Target, HypA, the hydrogenase maturation nickel metallochaperone of Corynebacterium diphtheriae (possibly one domain of it): MHELGLLSGVVSATESTIPSGKNRRVLRIALRVGARSGAIPEALEGAWPIASSGSACDGAELLIDFLDSIGGCNTVVLN
Starting binder, a nanobody, numbered sequentially from its first residue: EVQLVESGGGLVQAGGSLRLSCVASGITIDDHLLAWYRQPPGNERDWVATIHDDKTAYADSVKGRFTVSRDNAKNTLYLQMNSLEPEDTATYYCWDFDNRIWGQGTLVTVSS

Modelled complex:
Amino acid sequence: MHELGLLSGVVSATESTIPSGKNRRVLRIALRVGARSGAIPEALEGAWPIASSGSACDGAELLIDFLDSIGGCNTVVLN
Amino acid sequence: EVQLVESGGGLVQAGGSLRLSCVASGITIDDHLLAWYRQPPGNERDWVATIHDDKTAYADSVKGRFTVSRDNAKNTLYLQMNSLEPEDTATYYCWDFDNRIWGQGTLVTVSS
Repeated sequence: MHELGLLSGVVSATESTIPSGKNRRVLRIALRVGARSGAIPEALEGAWPIASSGSACDGAELLIDFLDSIGGCNTVVLN
Repeated sequence: EVQLVESGGGLVQAGGSLRLSCVASGITIDDHLLAWYRQPPGNERDWVATIHDDKTAYADSVKGRFTVSRDNAKNTLYLQMNSLEPEDTATYYCWDFDNRIWGQGTLVTVSS
């Protein structure tokens, strides 16, 4: 799984939670990543500025937590 | 065989400039997401800069001093480093997100 594709999905999912007609700025996103997902922490960090640019997540802090017992990813917006 | 090979590192005085190159072989890097990382002696590998198409992003510590670019005809990623400081001393690595490969690294030493 490419980190850009994963993070683009995170951005899309986050934006879908913003009510229609509202301009909300996302400040922080917590991302829980399974250790078996194939994602690399350094690569997620490097891809995030590109993935988030121009979106509601532009400039948002990405907090990454790698967990041994999950195979996928979870996103929590921490405004 | 797919490889990334960094070059251009060396010893430079503080305030100086260097340009690093990362030449890809066995693949084309057109439209790939590419980045530079660096590992200071005895420390973890840190993100430096990322480029995808016309978009670039930089770590705060290098903004305004470093410029990432690519030359698709030469299948090469570049890092122009200006106003170098001793804290920029590190082994610099290129990374291709699409192929998930690292280069071997090139050492930059900045003396005061």

All the structures and all the changes in binding described here were computed; none was measured in an experiment.

## Step 1: T50→R and D98→P

The template, meaning the best design so far, was here the starting nanobody. It received two mutations, T50→R in CDR2 and D98→P in CDR3, and the pair was strongly disfavored by the calculation. The template stayed as it was. In it, the T50 side chain hydrogen-bonded to the backbone of the target's G46 and rested against the target's I50, while D98 made only slight contact with the target's H2. The double mutant gave no reliable placement, so its contacts can't be read. One plausible reason is size and charge: arginine is far bulkier than threonine and may not fit where T50 sat.

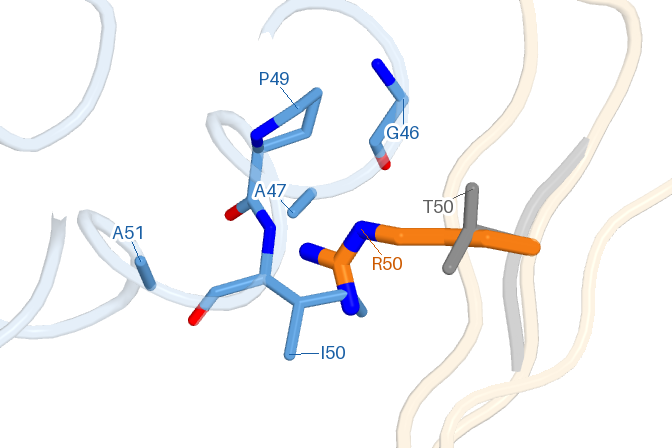
T50→R laid onto the earlier design's pose, with the old side chain in gray, the new one in orange and target residues including G46, P49 and I50 in blue. These views use one predicted model apiece and draw its polar contacts as dashes; the text counts only contacts that most of the models share.

## Step 2: F97→A and D98→T

Both mutations were in CDR3 of the same starting template. Together they were predicted to impair binding, and neither was kept. F97 had lain against the target's A43, G46 and A47. Alanine in its place touched only the target's M1, and T98 made a slight contact with M1 as well. Elsewhere, the binder's L33 exchanged the target's L4 for M1, and the binder's W95 and W102 both gained contact with the target's E42. Those gains evidently did not compensate. The likely cost was the large aromatic surface of F97, which alanine is too small to replace.

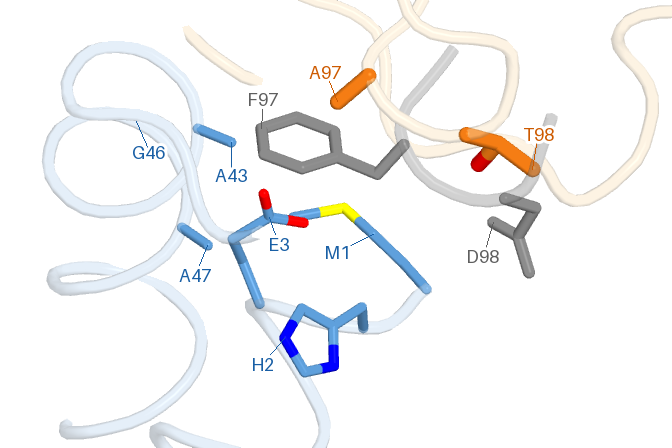
F97→A and D98→T, drawn with target residues M1, H2, E3, A43, G46 and A47.

## Step 3: H32→L and H52→Y

One mutation fell in CDR1 (H32→L) and the other in CDR2 (H52→Y). Predicted binding was improved, and the double mutant became the new template. Position 32 had no steady contact with the target before or after. At position 52, histidine had only grazed the target's L4 and I50, whereas tyrosine settled firmly against both. A larger aromatic ring suits two nonpolar side chains, which probably accounts for some of the gain, although the two mutations were not tested apart.

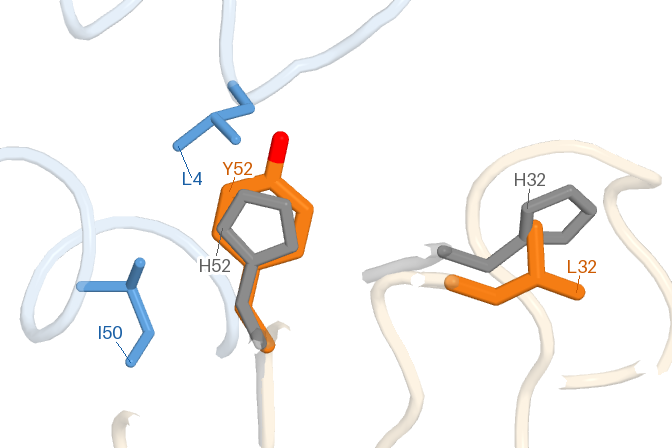
H52→Y and H32→L, drawn with target residues L4 and I50.

## Step 4: T50→V and Y52→I

Two CDR2 positions changed together, one of them the newly introduced Y52. The modelled interface deteriorated greatly, so the template kept T50 and Y52. V50 still touched the target's I50 but no longer hydrogen-bonded to the backbone of the target's G46. I52 kept I50 and lost the target's L4. A new contact between the binder's R100 and the target's H2 did not make up for this. Valine is close to threonine in size but has no hydroxyl, so the lost hydrogen bond is a reasonable suspect, alongside the lost tyrosine ring.

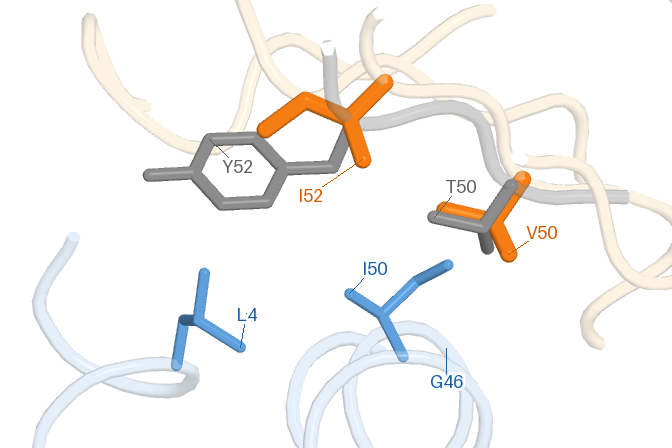
Y52→I and T50→V, drawn with target residues L4, G46 and I50.

## Step 5: A57→L and R100→Q

A57 lies in CDR2 and R100 in CDR3. Changing both was predicted to impair binding severely, and the template was left alone. A57 had sat against the target's P49. R100 had formed a salt bridge with the target's E3 and a hydrogen bond to the backbone of the target's G38. The model found no dependable pose for the mutant, so the new contacts are unknown. Glutamine is polar but uncharged and cannot form a salt bridge, which may explain part of the loss; the share due to L57 can't be separated.

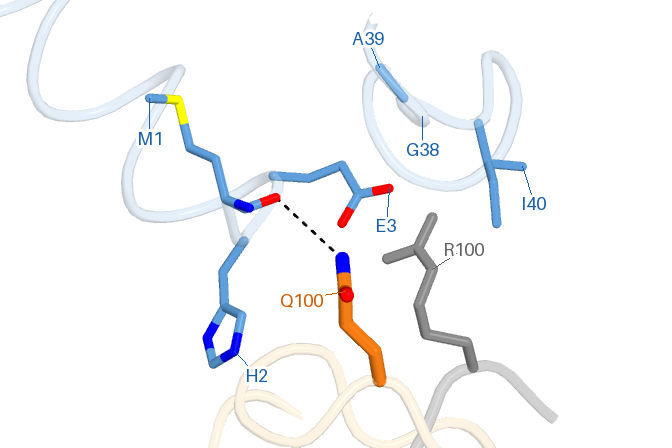
R100→Q, drawn with target residues including M1, E3, G38 and I40.

## Step 6: W95→L and R100→I

Both mutations were in CDR3, and the calculation disfavored them by a wide margin. The template went forward without them. W95 had covered the target's I40 and A43, next to the charged and hydrogen-bonded contacts of R100 with the target's E3 and G38. With both replaced, the binder could not be placed with confidence. Isoleucine has no charge to offer E3, and leucine has less surface than tryptophan, so either change could have contributed.

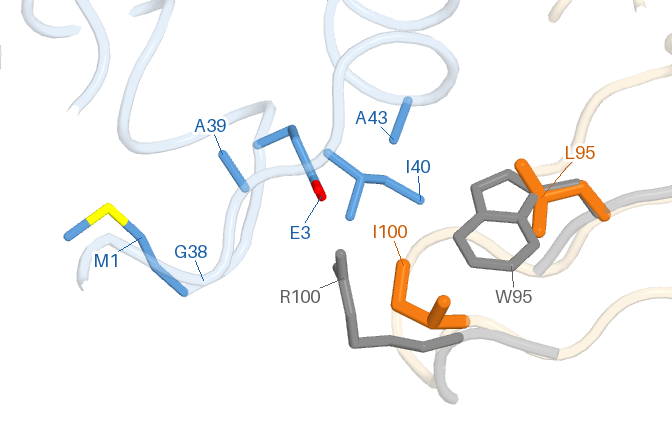
R100→I and W95→L laid onto the earlier design's pose, with target residues including E3, G38, I40 and A43.

## Step 7: L33→R and F97→S

This pair joined a CDR1 mutation, L33→R, to a CDR3 mutation, F97→S. Predicted binding was reduced by a large amount, and the template did not change. L33 had rested on the target's L4, and F97 on the target's A43, G46 and A47. No trustworthy pose emerged for the mutant. Both replacements put polar or charged groups where nonpolar ones had met a largely nonpolar surface, a poor match that probably explains the result.

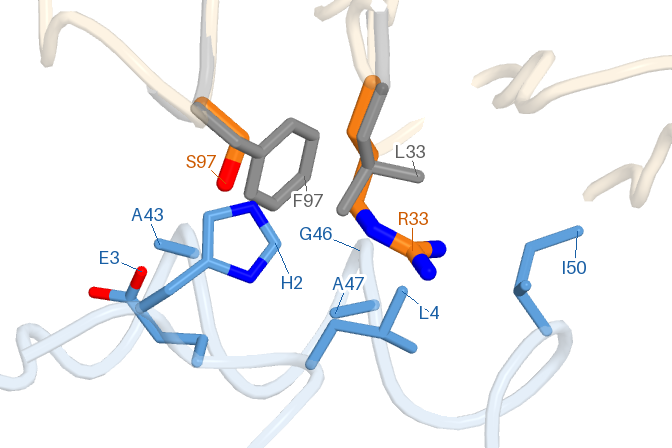
L33→R and F97→S laid onto the earlier design's pose, with target residues including L4, A43, G46, A47 and I50.

## Step 8: T56→I and D98→Q

Here T56 in CDR2 and D98 in CDR3 were replaced. Predicted binding was essentially unchanged, and the template was retained. Position 56 touched the target's I50 only lightly, with threonine or with isoleucine. D98 had no steady contact in this template, while Q98 reached the target's M1. The contacts don't show why that addition brought no predicted benefit; it is a reminder that an extra contact need not count for much.

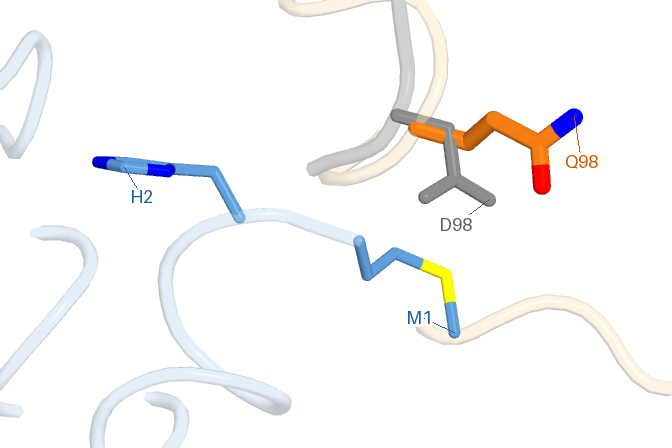
D98→Q, drawn with target residues M1 and H2.

## Step 9: L32→D and R100→S

L32, the CDR1 residue brought in at step 3, became aspartate, and R100 in CDR3 became serine. The result was predicted to be far weaker binding, so both original residues stayed in the template. L32 had no steady contact with the target; R100 held its salt bridge with the target's E3 and its hydrogen bond to the backbone of G38. The mutant's pose was too uncertain to interpret. Serine is short and uncharged, so losing the arginine's interactions is the simpler explanation, though L32→D may have added to the damage.

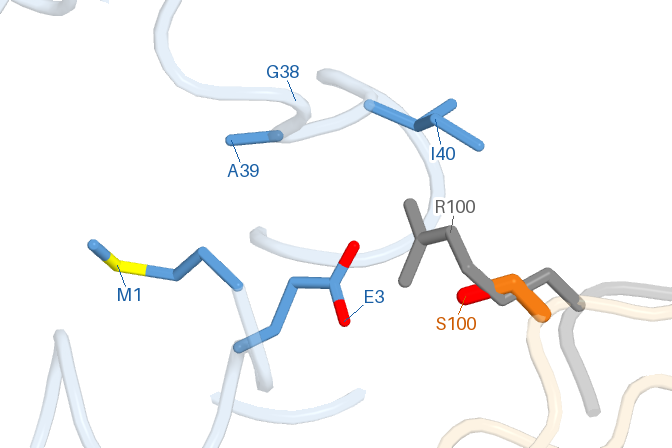
R100→S, drawn with target residues including M1, E3, G38 and I40.

## Step 10: T50→V and R100→L

T50→V returned, this time beside R100→L. The calculation again disfavored the change heavily, and the template was not updated. Two polar anchors were at stake: the T50 hydrogen bond to the backbone of the target's G46, and the R100 contacts with the target's E3 and G38. No pose could be relied on for the mutant. Neither valine nor leucine has a polar side-chain group to restore those interactions, which fits the outcome without dividing the blame.

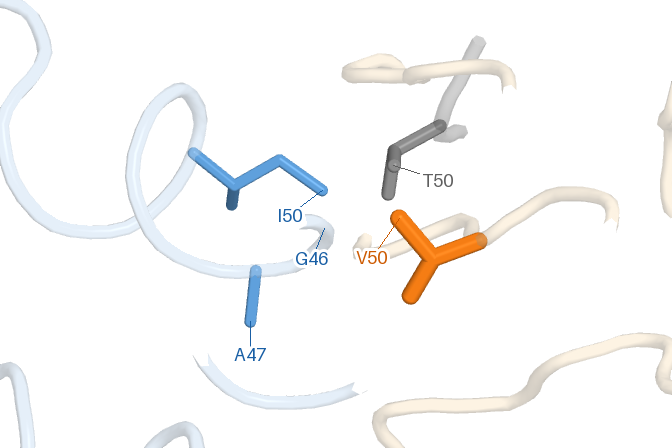
T50→V, drawn with target residues G46, A47 and I50.

## Step 11: L33→M and D53→E

The mutations were L33→M in CDR1 and D53→E in CDR2. The modelled interface improved, and this design became the new template. L33 had touched only the target's L4; M33 met the target's M1, L4, A47 and I50. Position 53 had no steady contact either way. Elsewhere, the binder's R45 gained a salt bridge with the target's E42, and the binder's K55 came to rest on I50. Methionine is long, flexible and nonpolar, which plausibly helped it cover this patch, but the mutations were not separated.

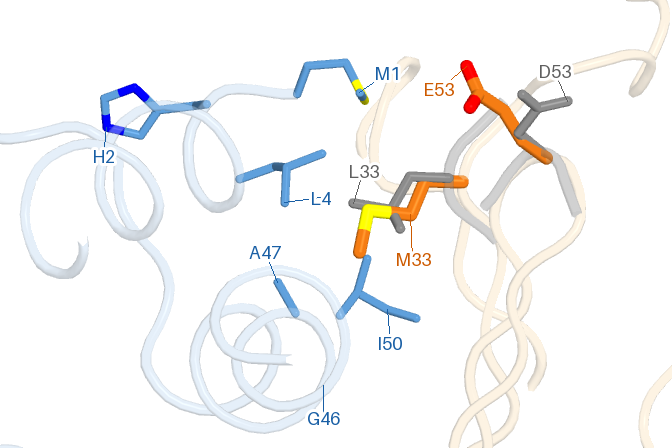
L33→M and D53→E, drawn with target residues including M1, L4, A47 and I50.

## Step 12: A57→G and R100→E

A57 in CDR2 lost its methyl group, and R100 in CDR3 had its charge reversed. Together these were predicted to impair binding, and the template kept A57 and R100. G57 made only slight contact with the target's P49 and I50, where A57 had rested properly on P49. E100 sat close to the target's E3, so like charges now faced each other, the likeliest source of trouble. The binder's W47 gained contact with the target's E45, while the R45 salt bridge with E42 disappeared.

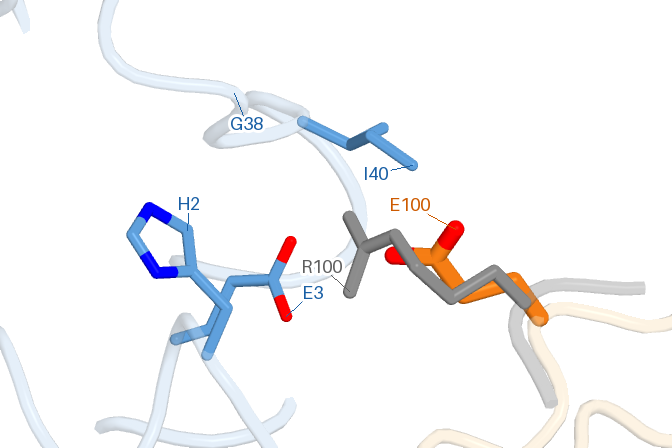
R100→E, drawn with target residues H2, E3, G38 and I40.

## Step 13: D98→E and R100→E

R100→E was tried again, now with a second CDR3 mutation, D98→E. Predicted binding was again reduced, and the template remained in place. D98 had by now settled against the target's M1, a contact that became slight with glutamate. E100 once more lay near the target's E3 and also touched the target's I40. As before, repulsion between two negative charges is a sensible explanation, and the contact with I40 did not offset it.

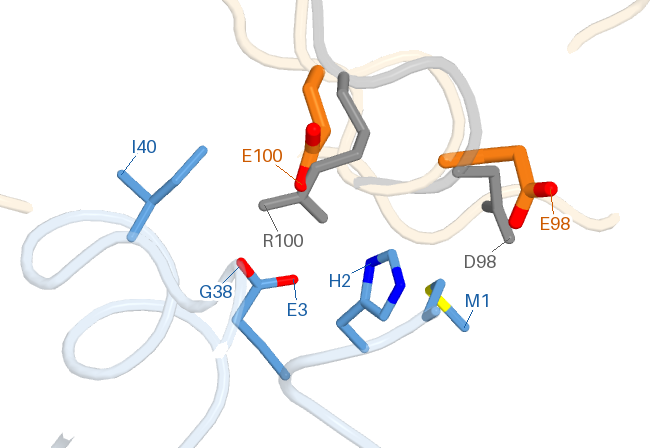
R100→E and D98→E, drawn with target residues M1, H2, E3, G38 and I40.

## Step 14: A57→I and F97→L

One nonpolar residue replaced another at both A57 (CDR2) and F97 (CDR3). The pair was disfavored by the calculation and was not carried forward. I57 still rested on the target's P49. L97 kept the target's A43 and G46 and gained M1, but lost A47. The binder's T50 and R100 picked up contacts with the target's G46 and I40, while R45 lost its salt bridge with E42, Y52 its contact with M1, and K55 its contact with I50. Leucine's lack of an aromatic ring may matter, but with so many shifts the cause is uncertain.

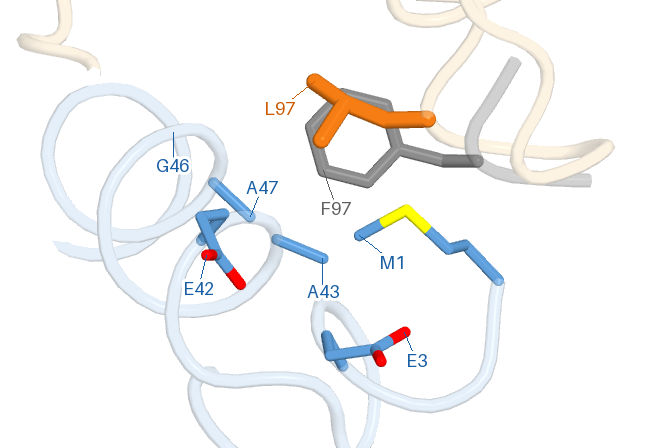
F97→L, drawn with target residues including M1, A43, G46 and A47.

## Step 15: F97→S and R100→V

Two CDR3 residues were changed, and the modelled interface deteriorated sharply. Both F97 and R100 were kept in the template. S97 only grazed the target's M1, having lost A43, G46 and A47. V100 touched the target's I40 but had neither the salt bridge with E3 nor the hydrogen bond to G38. The binder's Y52 also lost the target's M1. Small or uncharged side chains probably could not replace an aromatic ring and a positive charge.

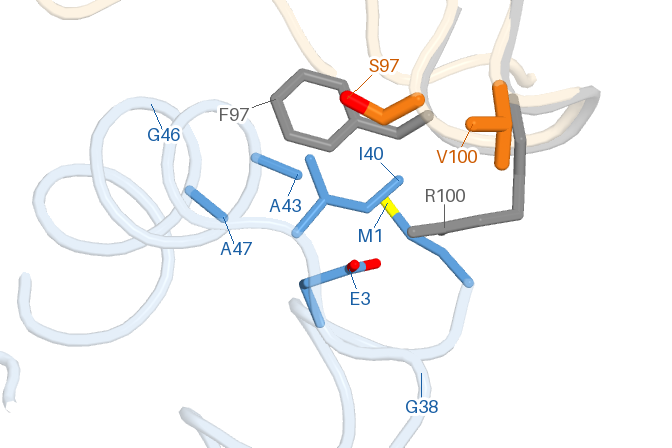
F97→S and R100→V, drawn with target residues including E3, G38, A43, G46 and A47.

## Step 16: A57→P and D98→T

The CDR2 mutation A57→P was paired with D98→T in CDR3. This combination was predicted to improve binding and became the new template. P57 kept the target's P49 and added I50, whereas T98 touched M1 more lightly than D98 had. The binder's K55 reached the target's S53 and F97 reached M1, while the R45 salt bridge with E42 was lost. Proline's extra nonpolar surface suits P49 and I50, a likely but unproven source of the gain.

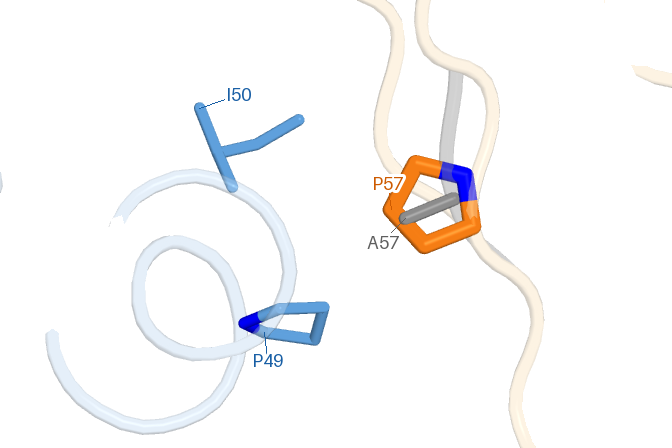
A57→P, drawn with target residues P49 and I50.

## Step 17: Y52→I and R100→L

Y52 in CDR2 and R100 in CDR3 were both given aliphatic side chains. Predicted binding fell steeply, and the template stood. Y52 had covered the target's M1, L4 and I50, and R100 had held E3 and the backbone of G38. The mutant had no pose firm enough to read. Losing the ring and the positive charge together is consistent with the drop, but the two effects can't be told apart.

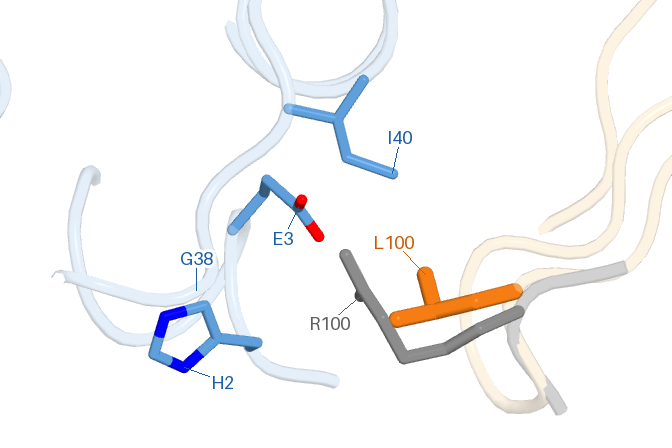
R100→L laid onto the earlier design's pose, with target residues H2, E3, G38 and I40.

## The best design

The design from step 16 was the overall best, with predicted binding far better than that of the starting nanobody and a confidently modelled interface. It carries H32→L, L33→M, H52→Y, D53→E, A57→P and D98→T.

Best design: EVQLVESGGGLVQAGGSLRLSCVASGITIDDLMLAWYRQPPGNERDWVATIYEDKTPYADSVKGRFTVSRDNAKNTLYLQMNSLEPEDTATYYCWDFTNRIWGQGTLVTVSS

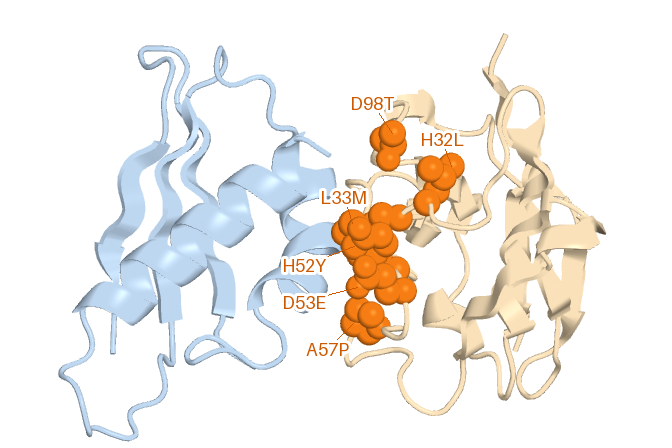
The whole final complex, with the target in pale blue, the binder in pale orange and the side chains that differ from the start shown as orange spheres.

## What this target wants from a binder

The predictions favor a nonpolar surface ringed by a few polar anchors. Against the target's M1, L4, A47 and I50, they favor methionine at binder position 33 and tyrosine at 52; arginine at 33 and isoleucine at 52 appeared only in losing pairs. Position 57, facing the target's P49 and I50, did best with proline, while glycine, leucine and isoleucine all lost in company with other mutations.

In CDR3, position 97 calls for phenylalanine against the target's A43, G46 and A47, since alanine, serine and leucine all came with losses. W95 covers I40 and A43, and its one replacement, leucine, also lost. Position 100 should stay arginine, for the target's E3 and the backbone of G38: every pair that removed it lost, whether the newcomer was neutral or negative. Threonine at 50 supplies a hydrogen bond to the backbone of G46, and neither arginine nor valine was tolerated in the pairs tried.

Position 98 looks more permissive, as threonine there appeared in both a losing and a winning pair. The binder's Y37, W47 and W102 also touch the target but were never varied, so their importance is untested. What to avoid, on these predictions, is a negative charge near E3, polar groups against the nonpolar patch, and trading the aromatic residues for smaller ones. Because every step changed two residues at once, testing single mutations would be the natural way to sharpen these lessons.